# Refining a minibinder against an ArsR-family regulator

The target is an ArsR-family transcriptional regulator from Pseudomonadota: MDIDRLLPPESAAQAFAALGSEPRLEVIRALVRAGPEGLPVGALQERLGIAASTLSHHLRFLAAADLLSQERQGRSLICRARFANIEALAHFLHAECCADAAGQAHEAHSGCGASPSLPVSPVSKETAR

The starting minibinder has 79 residues: DDEDEDGMTDDEFIAALAAHAPVMLIRVMALMLMYLKKMISKLRASGKDKKALRMVEKMFRKIRRANKRFFRRWMREQQ

Modelled complex:
């Protein structure tokens, strides 16, 4: 069996590899907390307290997974979380996890039990003509 | 082999992550583990793809370990 059939598209598979690292999770957390403006790489390094070469390696890995971007502005390199891509990954995973799940966590109305098929269809508002 | 570190089963850890699902990154972490756990269940039920099962189990363990370290640190910071 081909593992690619069991996992999301290659970009999302790279996200699994990237987020399977605690230091890389800390990088993403710092950028998410910084918001849409992101952080210069020097400020990010200072917040994380890690060597520059180690941070550069993590940033390259995360950028390859499309979880962050790096943009040069003058002599500064600005790192930003790619919020839309992180949300797209969450949506894909939620749909895959909830295709046939019977058990829900604490959020039954928004959890896997809500299921992909029915936004609201009991006697259905959509057919309330 | 992760159960001795803190005595938490995989189901308990995933539930703890899911309880914090509104936090964007924590939500992704829970969903990644749920997805892989579902794939492991399907592969075991089929009984035919031992190589694929081992690969997915290895990926699950790696992601679980990284997420446990991250989540424990995050929880300490939230106190």
């Amino acid at each position: 069996m081909d593992i690619d059939r069991l996992l999301p598209p290659e970009s999302a598979a790279q996200a699994f590899a990237a987020l399977g690292s605690e230091p890389r999770l800390e990088v993403i957390r710092a950028l998410v907390r910084a918001g849409p403006e992101g952080l210069p790489v020097g400020a990010l390094q200072e917040r994380l307290g890690i060597a520059a070469s180690t941070l550069s390696h993590h940033l390259r890995f995360l950028a390859a997974a499309d979880l962050l971007s790096q943009e040069r502005q003058g002599r500064s390199l600005i790192c930003r979380a790619r919020f839309a891509n992180i949300e797209a990954l969450a949506h894909f995973l939620h749909a895959e996890c909830c295709a046939d799940a019977a058990g829900q966590a604490h959020e039954a109305h928004s959890g896997c039990g809500a299921s992909p098929s029915l936004p609201v269809s009991p006697v259905s508002k959509e057919t309330a003509r | 082999d992760d159960e001795d570190e803190d005595g938490m089963t995989d189901d308990e850890f995933i539930a703890a992550l899911a309880a914090h699902a509104p936090v964007m990154l924590i939500r992704v972490m829970a969903l990644m583990l749920m997805y892989l756990k579902k794939m492991i269940s399907k592969l075991r039920a089929s009984g035919k793809d031992k190589k694929a099962l081992r690969m997915v189990e290895k990926m699950f363990r790696k992601i679980r370990r990284a997420n446990k370290r991250f989540f424990r640190r995050w929880m300490r910071e939230q106190q």

The site is largely helical. The binder's second helix lays Met24, Val28, Leu31, Met32 and Tyr35 along a hydrophobic surface that includes target Phe16, Leu19, Ile86, Ala90 and Leu93. Binder Arg27 and Lys38 form salt bridges with target Glu87 and Asp100, respectively. The binder's third helix runs from target Phe16 past Gly20 and Ser21 to the charged Glu22, Glu26 and Arg29.

Nothing here is measured experimentally; all structures and binding outcomes are computational predictions. Each design makes swaps in the running best, initially the starting binder.

## 1. V28R and K38Y

The predicted effect of V28R and K38Y on binding is severely detrimental. Val28 sits against target Leu89 and Ala90, while Lys38 pairs with target Asp100 and hydrogen-bonds to the Glu96 backbone. The variant cannot be placed reliably, but burying arginine's charge or losing lysine's salt bridge could each be costly.

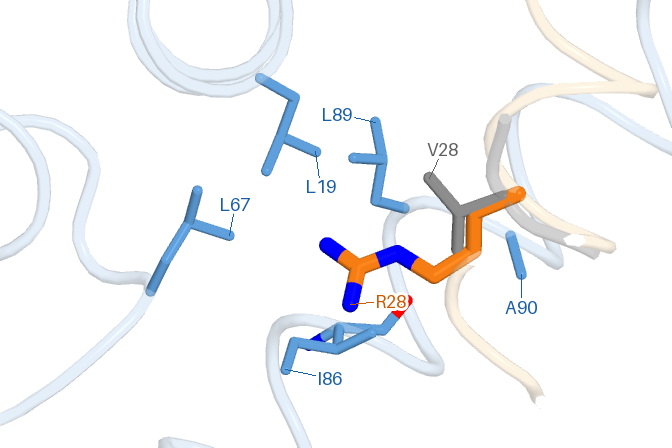
V28R overlaid on the earlier pose near target Leu89 and Ala90, with the old side chain gray, the new one orange and target residues blue. These views use one predicted model apiece and draw its polar contacts as dashes; the text goes by what most predictions agree on, which may be fewer bonds.

## 2. M29W, Y35M, L43W and M59W

The computed outcome of M29W, Y35M, L43W and M59W for target engagement is a large loss. Tyr35 normally spans target Pro8, Phe16, Leu93 and Glu96, while the other three residues meet target Leu25, Leu6 and Phe16. No dependable pose emerges. Three tryptophans may crowd the interface, and methionine may replace tyrosine's broad ring poorly.

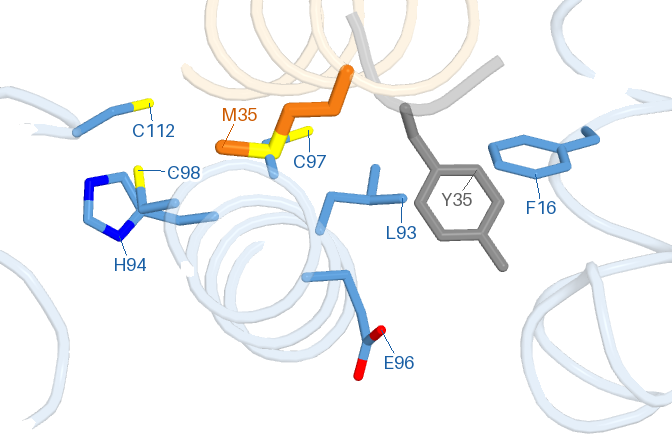
Y35M overlaid on the earlier pose beside target Phe16, Leu93 and Glu96.

## 3. M59R and K62E

M59R with K62E: a worse predicted binder. Met59 rests on target Phe16, whereas Arg59 only grazes target Ala17, and the binder shifts. Position 62 skims target Gly20 before and after, so lost hydrophobic packing is a plausible cause.

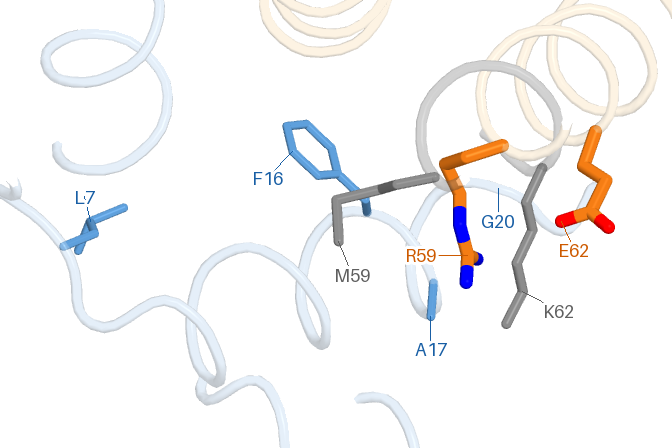
M59R and K62E near target Phe16, Ala17 and Gly20.

## 4. A66S and R73K

The A66S and R73K variant is set against the running best, and its modelled binding is superior. Ala66 lies against target Gly20 and Ser21, while Ser66 meets Ser21 and Glu22, a polar patch that may suit a hydroxyl. Lys73 preserves arginine's salt bridge to target Glu22 and also packs against it. Although binder Lys62 now approaches the like-charged target Arg24, both swaps carry forward.

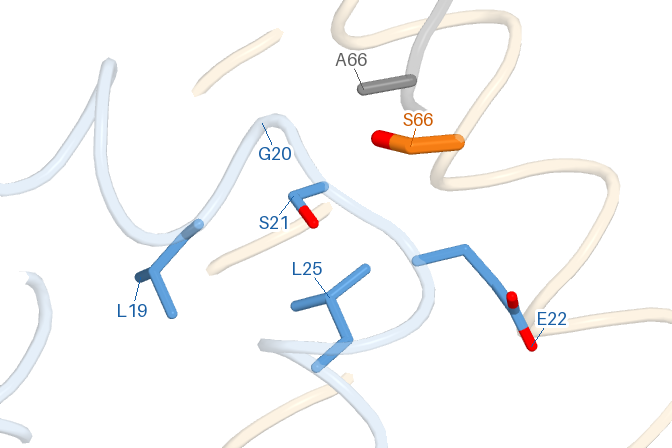
A66S beside target Gly20, Ser21 and Glu22.

## 5. M34K and R61K

Introducing M34K and R61K sharply lowers predicted affinity. Lys34 retains methionine's contacts with target Cys97 and Cys112 but loses Gly111, and its charge may sit poorly there. Position 61 has no lasting target contact either way. Elsewhere, binder Lys73 loses its salt bridge, while binder Ile63 gains packing on target Gly20 and binder Ser66 a hydrogen bond to the target's Glu22 backbone.

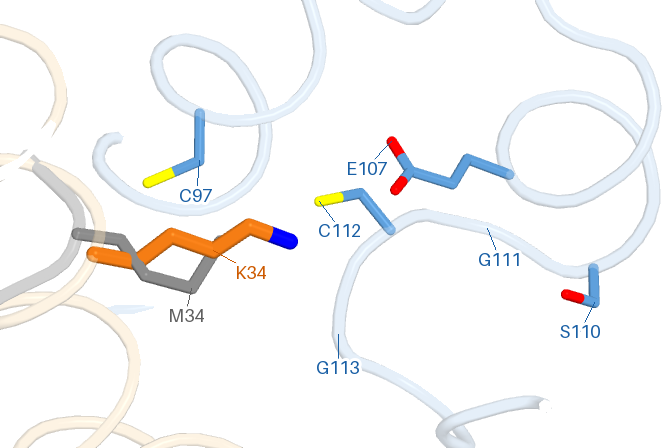
M34K near target Cys97, Gly111 and Cys112.

## 6. D49M and E77D

The modelled effect of D49M and E77D on binding is strongly detrimental. Met49, in a loop, gains packing against target Leu6, and Asp77 keeps the third helix's salt bridge with target Arg29. Binder Lys62 even leaves target Arg24. These contacts do not explain the loss.

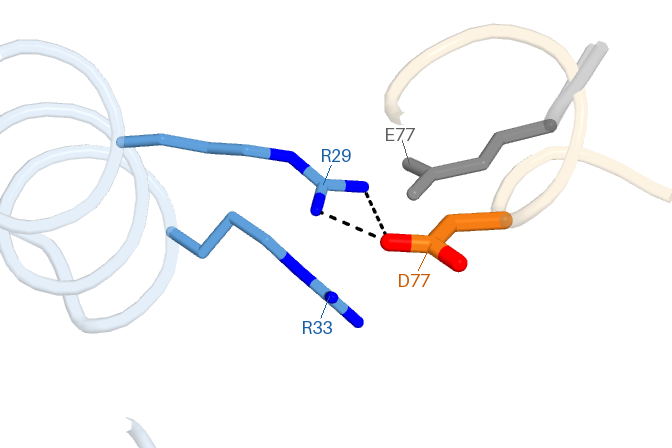
E77D beside target Arg29 and Arg33.

## 7. V23D and S66A

For V23D and S66A, the predicted outcome for target engagement is an improvement. Loop position 23 makes no persistent target contact before or after, and Ala66 returns to target Gly20 and Ser21. Binder Val28 and Lys38 lose contact with target Leu89 and Cys97, respectively, so the gain has no evident contact explanation. Both swaps carry forward, though neither this design nor design 4 isolates position 66.

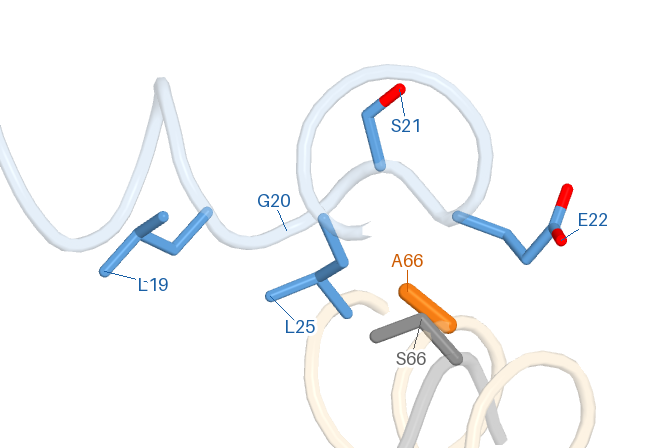
S66A beside target Gly20, Ser21 and Glu22.

## 8. L31I and K73W

L31I with K73W: a far worse binder in the prediction. Leu31 nestles against target Ala90, Leu93 and His94, while Lys73 only brushes target Glu22 and Glu26 in the running best. The variant's placement is uncertain. Isoleucine branches nearer the backbone and may fit poorly, or tryptophan may be unsuited to the acidic patch.

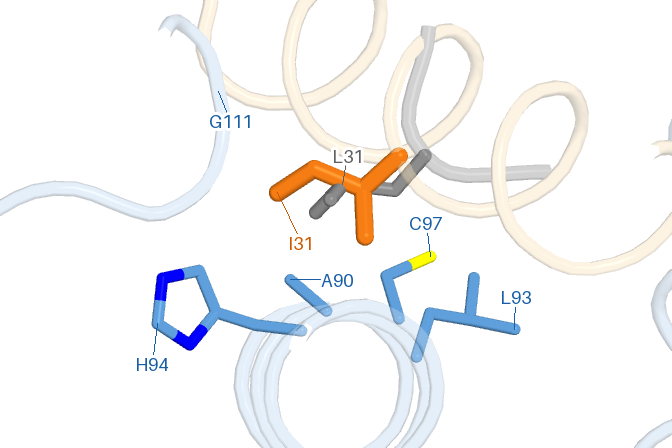
L31I overlaid on the earlier pose near target Ala90, Leu93 and His94.

## 9. L43Y and K62D

Set against the running best, the L43Y and K62D variant has inferior computed binding. Tyr43 contacts target Leu6 as leucine does, and Asp62 removes a positive charge near target Arg24 while merely grazing Gly20. The contacts leave the loss unexplained: removing an apparent repulsion does not guarantee a gain.

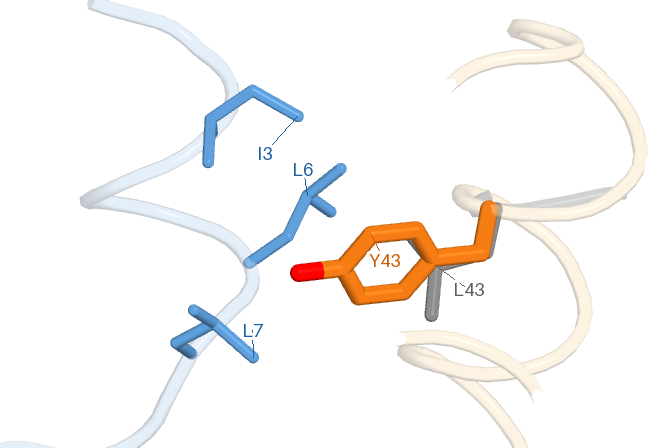
L43Y near target Ile3, Leu6 and Leu7.

## 10. L31F and L36E

Introducing L31F and L36E greatly lowers expected affinity, and no trustworthy pose remains. Phenylalanine may overfill Leu31's place beside target Ala90, Leu93 and His94. Leu36 covers target Phe16, where glutamate would put a charge against a nonpolar ring. Either could be responsible.

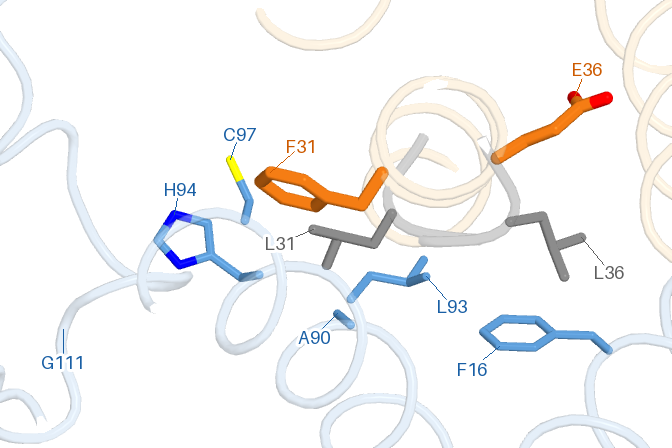
L31F and L36E with target Phe16, Ala90, Leu93 and His94.

## 11. R27L and K73Y

The effect of R27L and K73Y on predicted binding is heavily detrimental. Leucine cannot reproduce Arg27's salt bridge with target Glu87, and tyrosine removes a positive charge near target Glu22 and Glu26. Poorer charge complementarity is a reasonable inference, though there is no reliable pose to check.

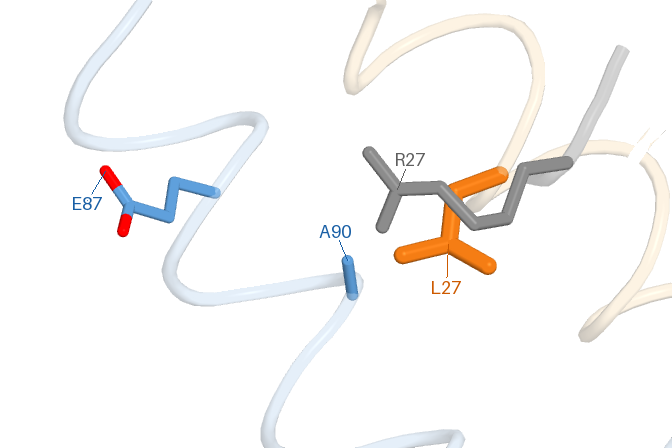
R27L near target Glu87 and Ala90.

## 12. A18E, M32F, Y35L and M39L

The modelled outcome of A18E, M32F, Y35L and M39L for engagement is a steep loss. Ala18 hardly reaches the target, but Met32 and Tyr35 both lie against target Phe16, and Met39 meets target Leu6 and Leu7. Reshaping this stretch may spoil its fit, although the new contacts cannot be assigned.

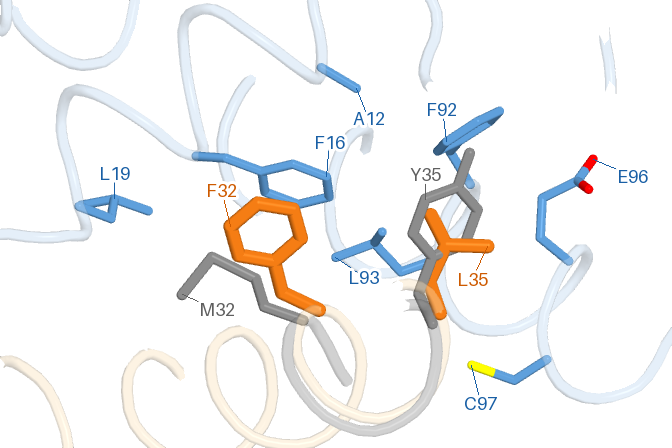
Y35L and M32F overlaid on the earlier pose near target Phe16, Leu19 and Leu93.

## 13. R27N, M32W, A66I and F70L

R27N, M32W, A66I and F70L: a much worse computed binder. Asn27 loses the bridge to target Glu87, Ile66 trades target Gly20 and Ser21 for Glu22, and Leu70 trades target Arg29 for Glu22. Trp32 adds contacts with target Gly20 and Leu93, but the pose moves, separating binder Tyr35 from target Pro8 and Phe16, and binder Leu31 from target His94. New salt bridges elsewhere apparently cannot repay these losses.

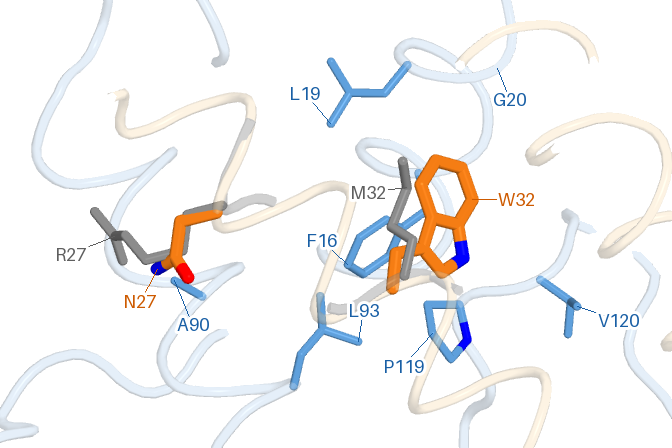
M32W and R27N near target Phe16, Leu19 and Ala90, with the old binder overlaid on the new pose.

## 14. P22G, S46F, A52R and A66S

The P22G, S46F, A52R and A66S variant is compared with the running best, and its predicted binding is superior. Where serine and alanine scarcely reach, Phe46 now covers target Met1 and Ile3, and Arg52 lies against target Leu7. Ser66 adds target Glu22, while loop position 22 still has no stable contact.

Binder Lys38 also regains its hydrogen bond to the target's Cys97 backbone, and binder Lys42 pairs with target Asp100. Covering the target's hydrophobic N-terminus plausibly helps, though no swap is isolated. All four carry forward.

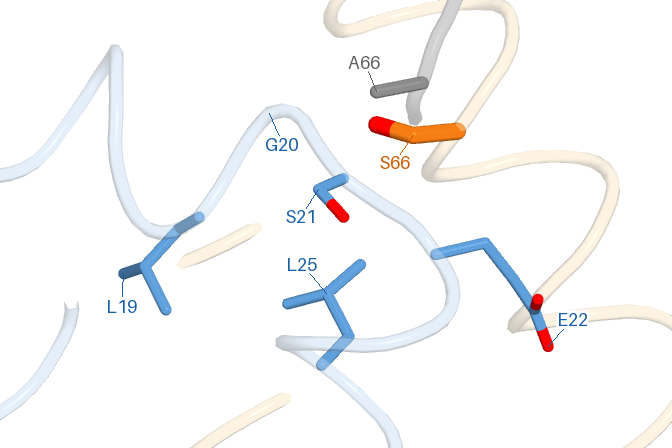
A66S with target Gly20, Ser21 and Glu22.

## 15. M34V and K38R

Introducing M34V and K38R keeps predicted affinity about the same. Val34 still meets target Cys97. Arg38 loses the backbone hydrogen bond to target Glu96 but retains the one to Cys97 and the Asp100 salt bridge. Similar chemistry seems sufficient here, and the running best stays unchanged.

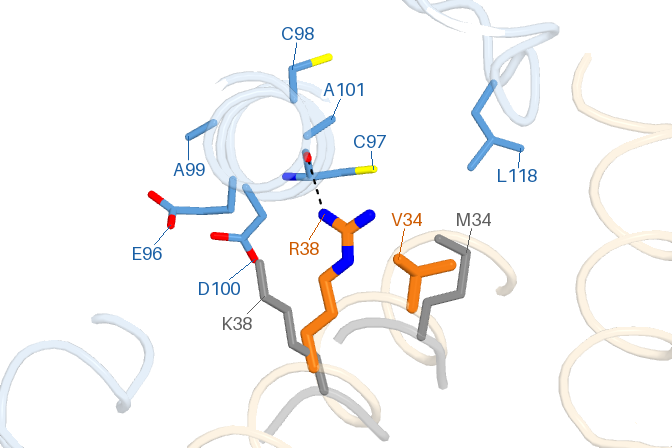
K38R and M34V near target Glu96, Cys97 and Asp100.

## 16. D11S and L25I

The computed effect of D11S and L25I on binding is roughly neutral. Position 11, in the first helix, has no sustained target contact. Binder Ile25 keeps target Ile28 and exchanges target Leu25 and Arg29 for Val32, possibly an even trade in packing. Neither swap is kept.

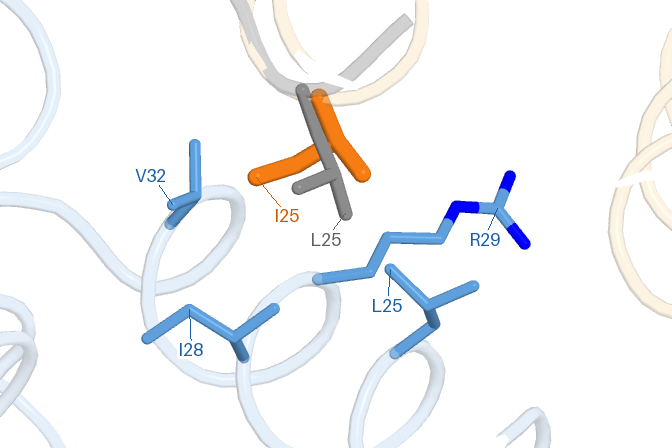
L25I among target Leu25, Ile28, Arg29 and Val32.

## 17. M29F, M32F, M39Y and K42I

With M29F, M32F, M39Y and K42I, the predicted outcome for engagement is a major loss. The three methionines together contact target Pro8, Phe16, Leu19 and Leu25, and rigid rings may not fit where these flexible chains do. Isoleucine also cannot keep Lys42's bridge to target Asp100. Without a credible pose, both explanations remain tentative.

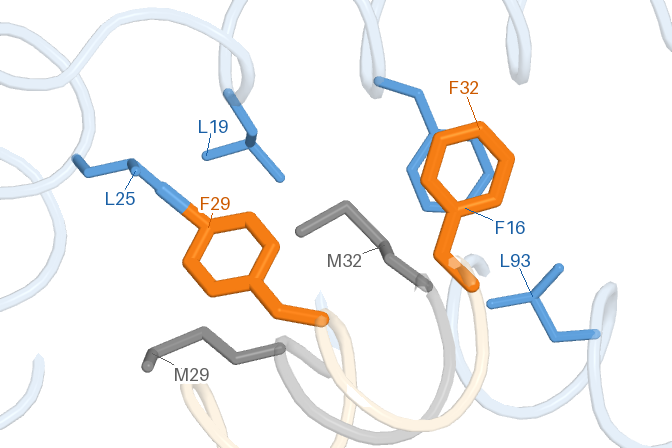
M32F and M29F near target Phe16, Leu19 and Leu25.

## 18. A18M, L25W, M34V and M39F

A18M, L25W, M34V and M39F: a far worse modelled binder, with no settled pose. M34V is tolerated in design 15, which points toward the enlargements. Tryptophan may crowd target Leu25, Ile28 and Arg29, phenylalanine may disturb Met39's fit against target Pro8, and Met18 adds bulk near target Leu118 and Val120.

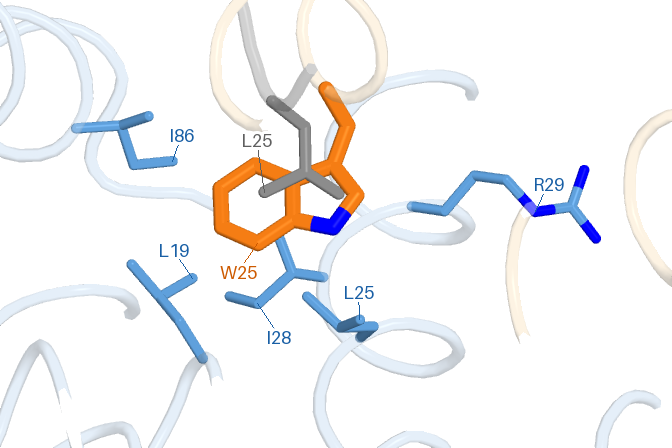
L25W near target Leu25, Ile28 and Arg29.

## What this target wants

The overall best is design 14: DDEDEDGMTDDEFIAALAAHAGDMLIRVMALMLMYLKKMISKLRAFGKDKKRLRMVEKMFRKIRRSNKRFFRKWMREQQ

It carries P22G, V23D, S46F, A52R, A66S and R73K, and is predicted to bind far better than the start, with a confidently modelled interface.

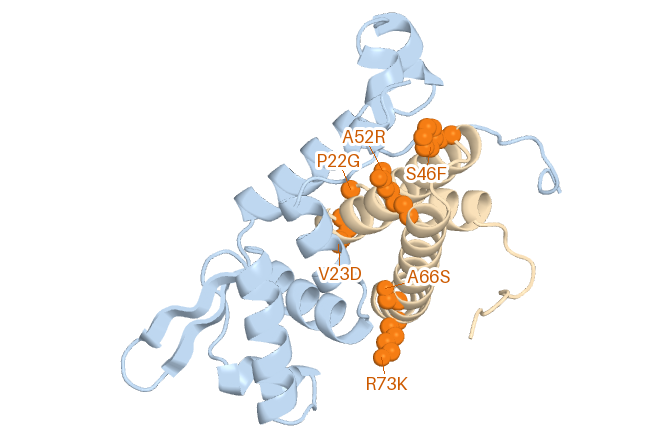
The final complex, with the target pale blue, the binder pale orange and side chains that differ from the start as orange spheres.

The predictions favor preserving the second helix's hydrophobic face: aliphatic or methionine side chains at binder positions 24, 25, 28, 29, 31, 32, 34, 36 and 39, with tyrosine at 35. On the third helix, Met59 and Ile63 cover target Phe16, while aromatic Phe70 and Trp74 meet target Arg29. Binder position 66 appears to suit a small residue, either alanine or serine.

Around this core, they favor positive binder residues facing target acids: 27 opposite Glu87, 38 and 42 opposite Asp100, and 73 opposite Glu22. Larger side chains at 46 and 52, reaching the target's N-terminus, also accompany a predicted gain. Because swaps come in groups, individual preferences remain inferences, but the predictions disfavor adding charges or bulky rings to the hydrophobic core and removing the positive charges around it.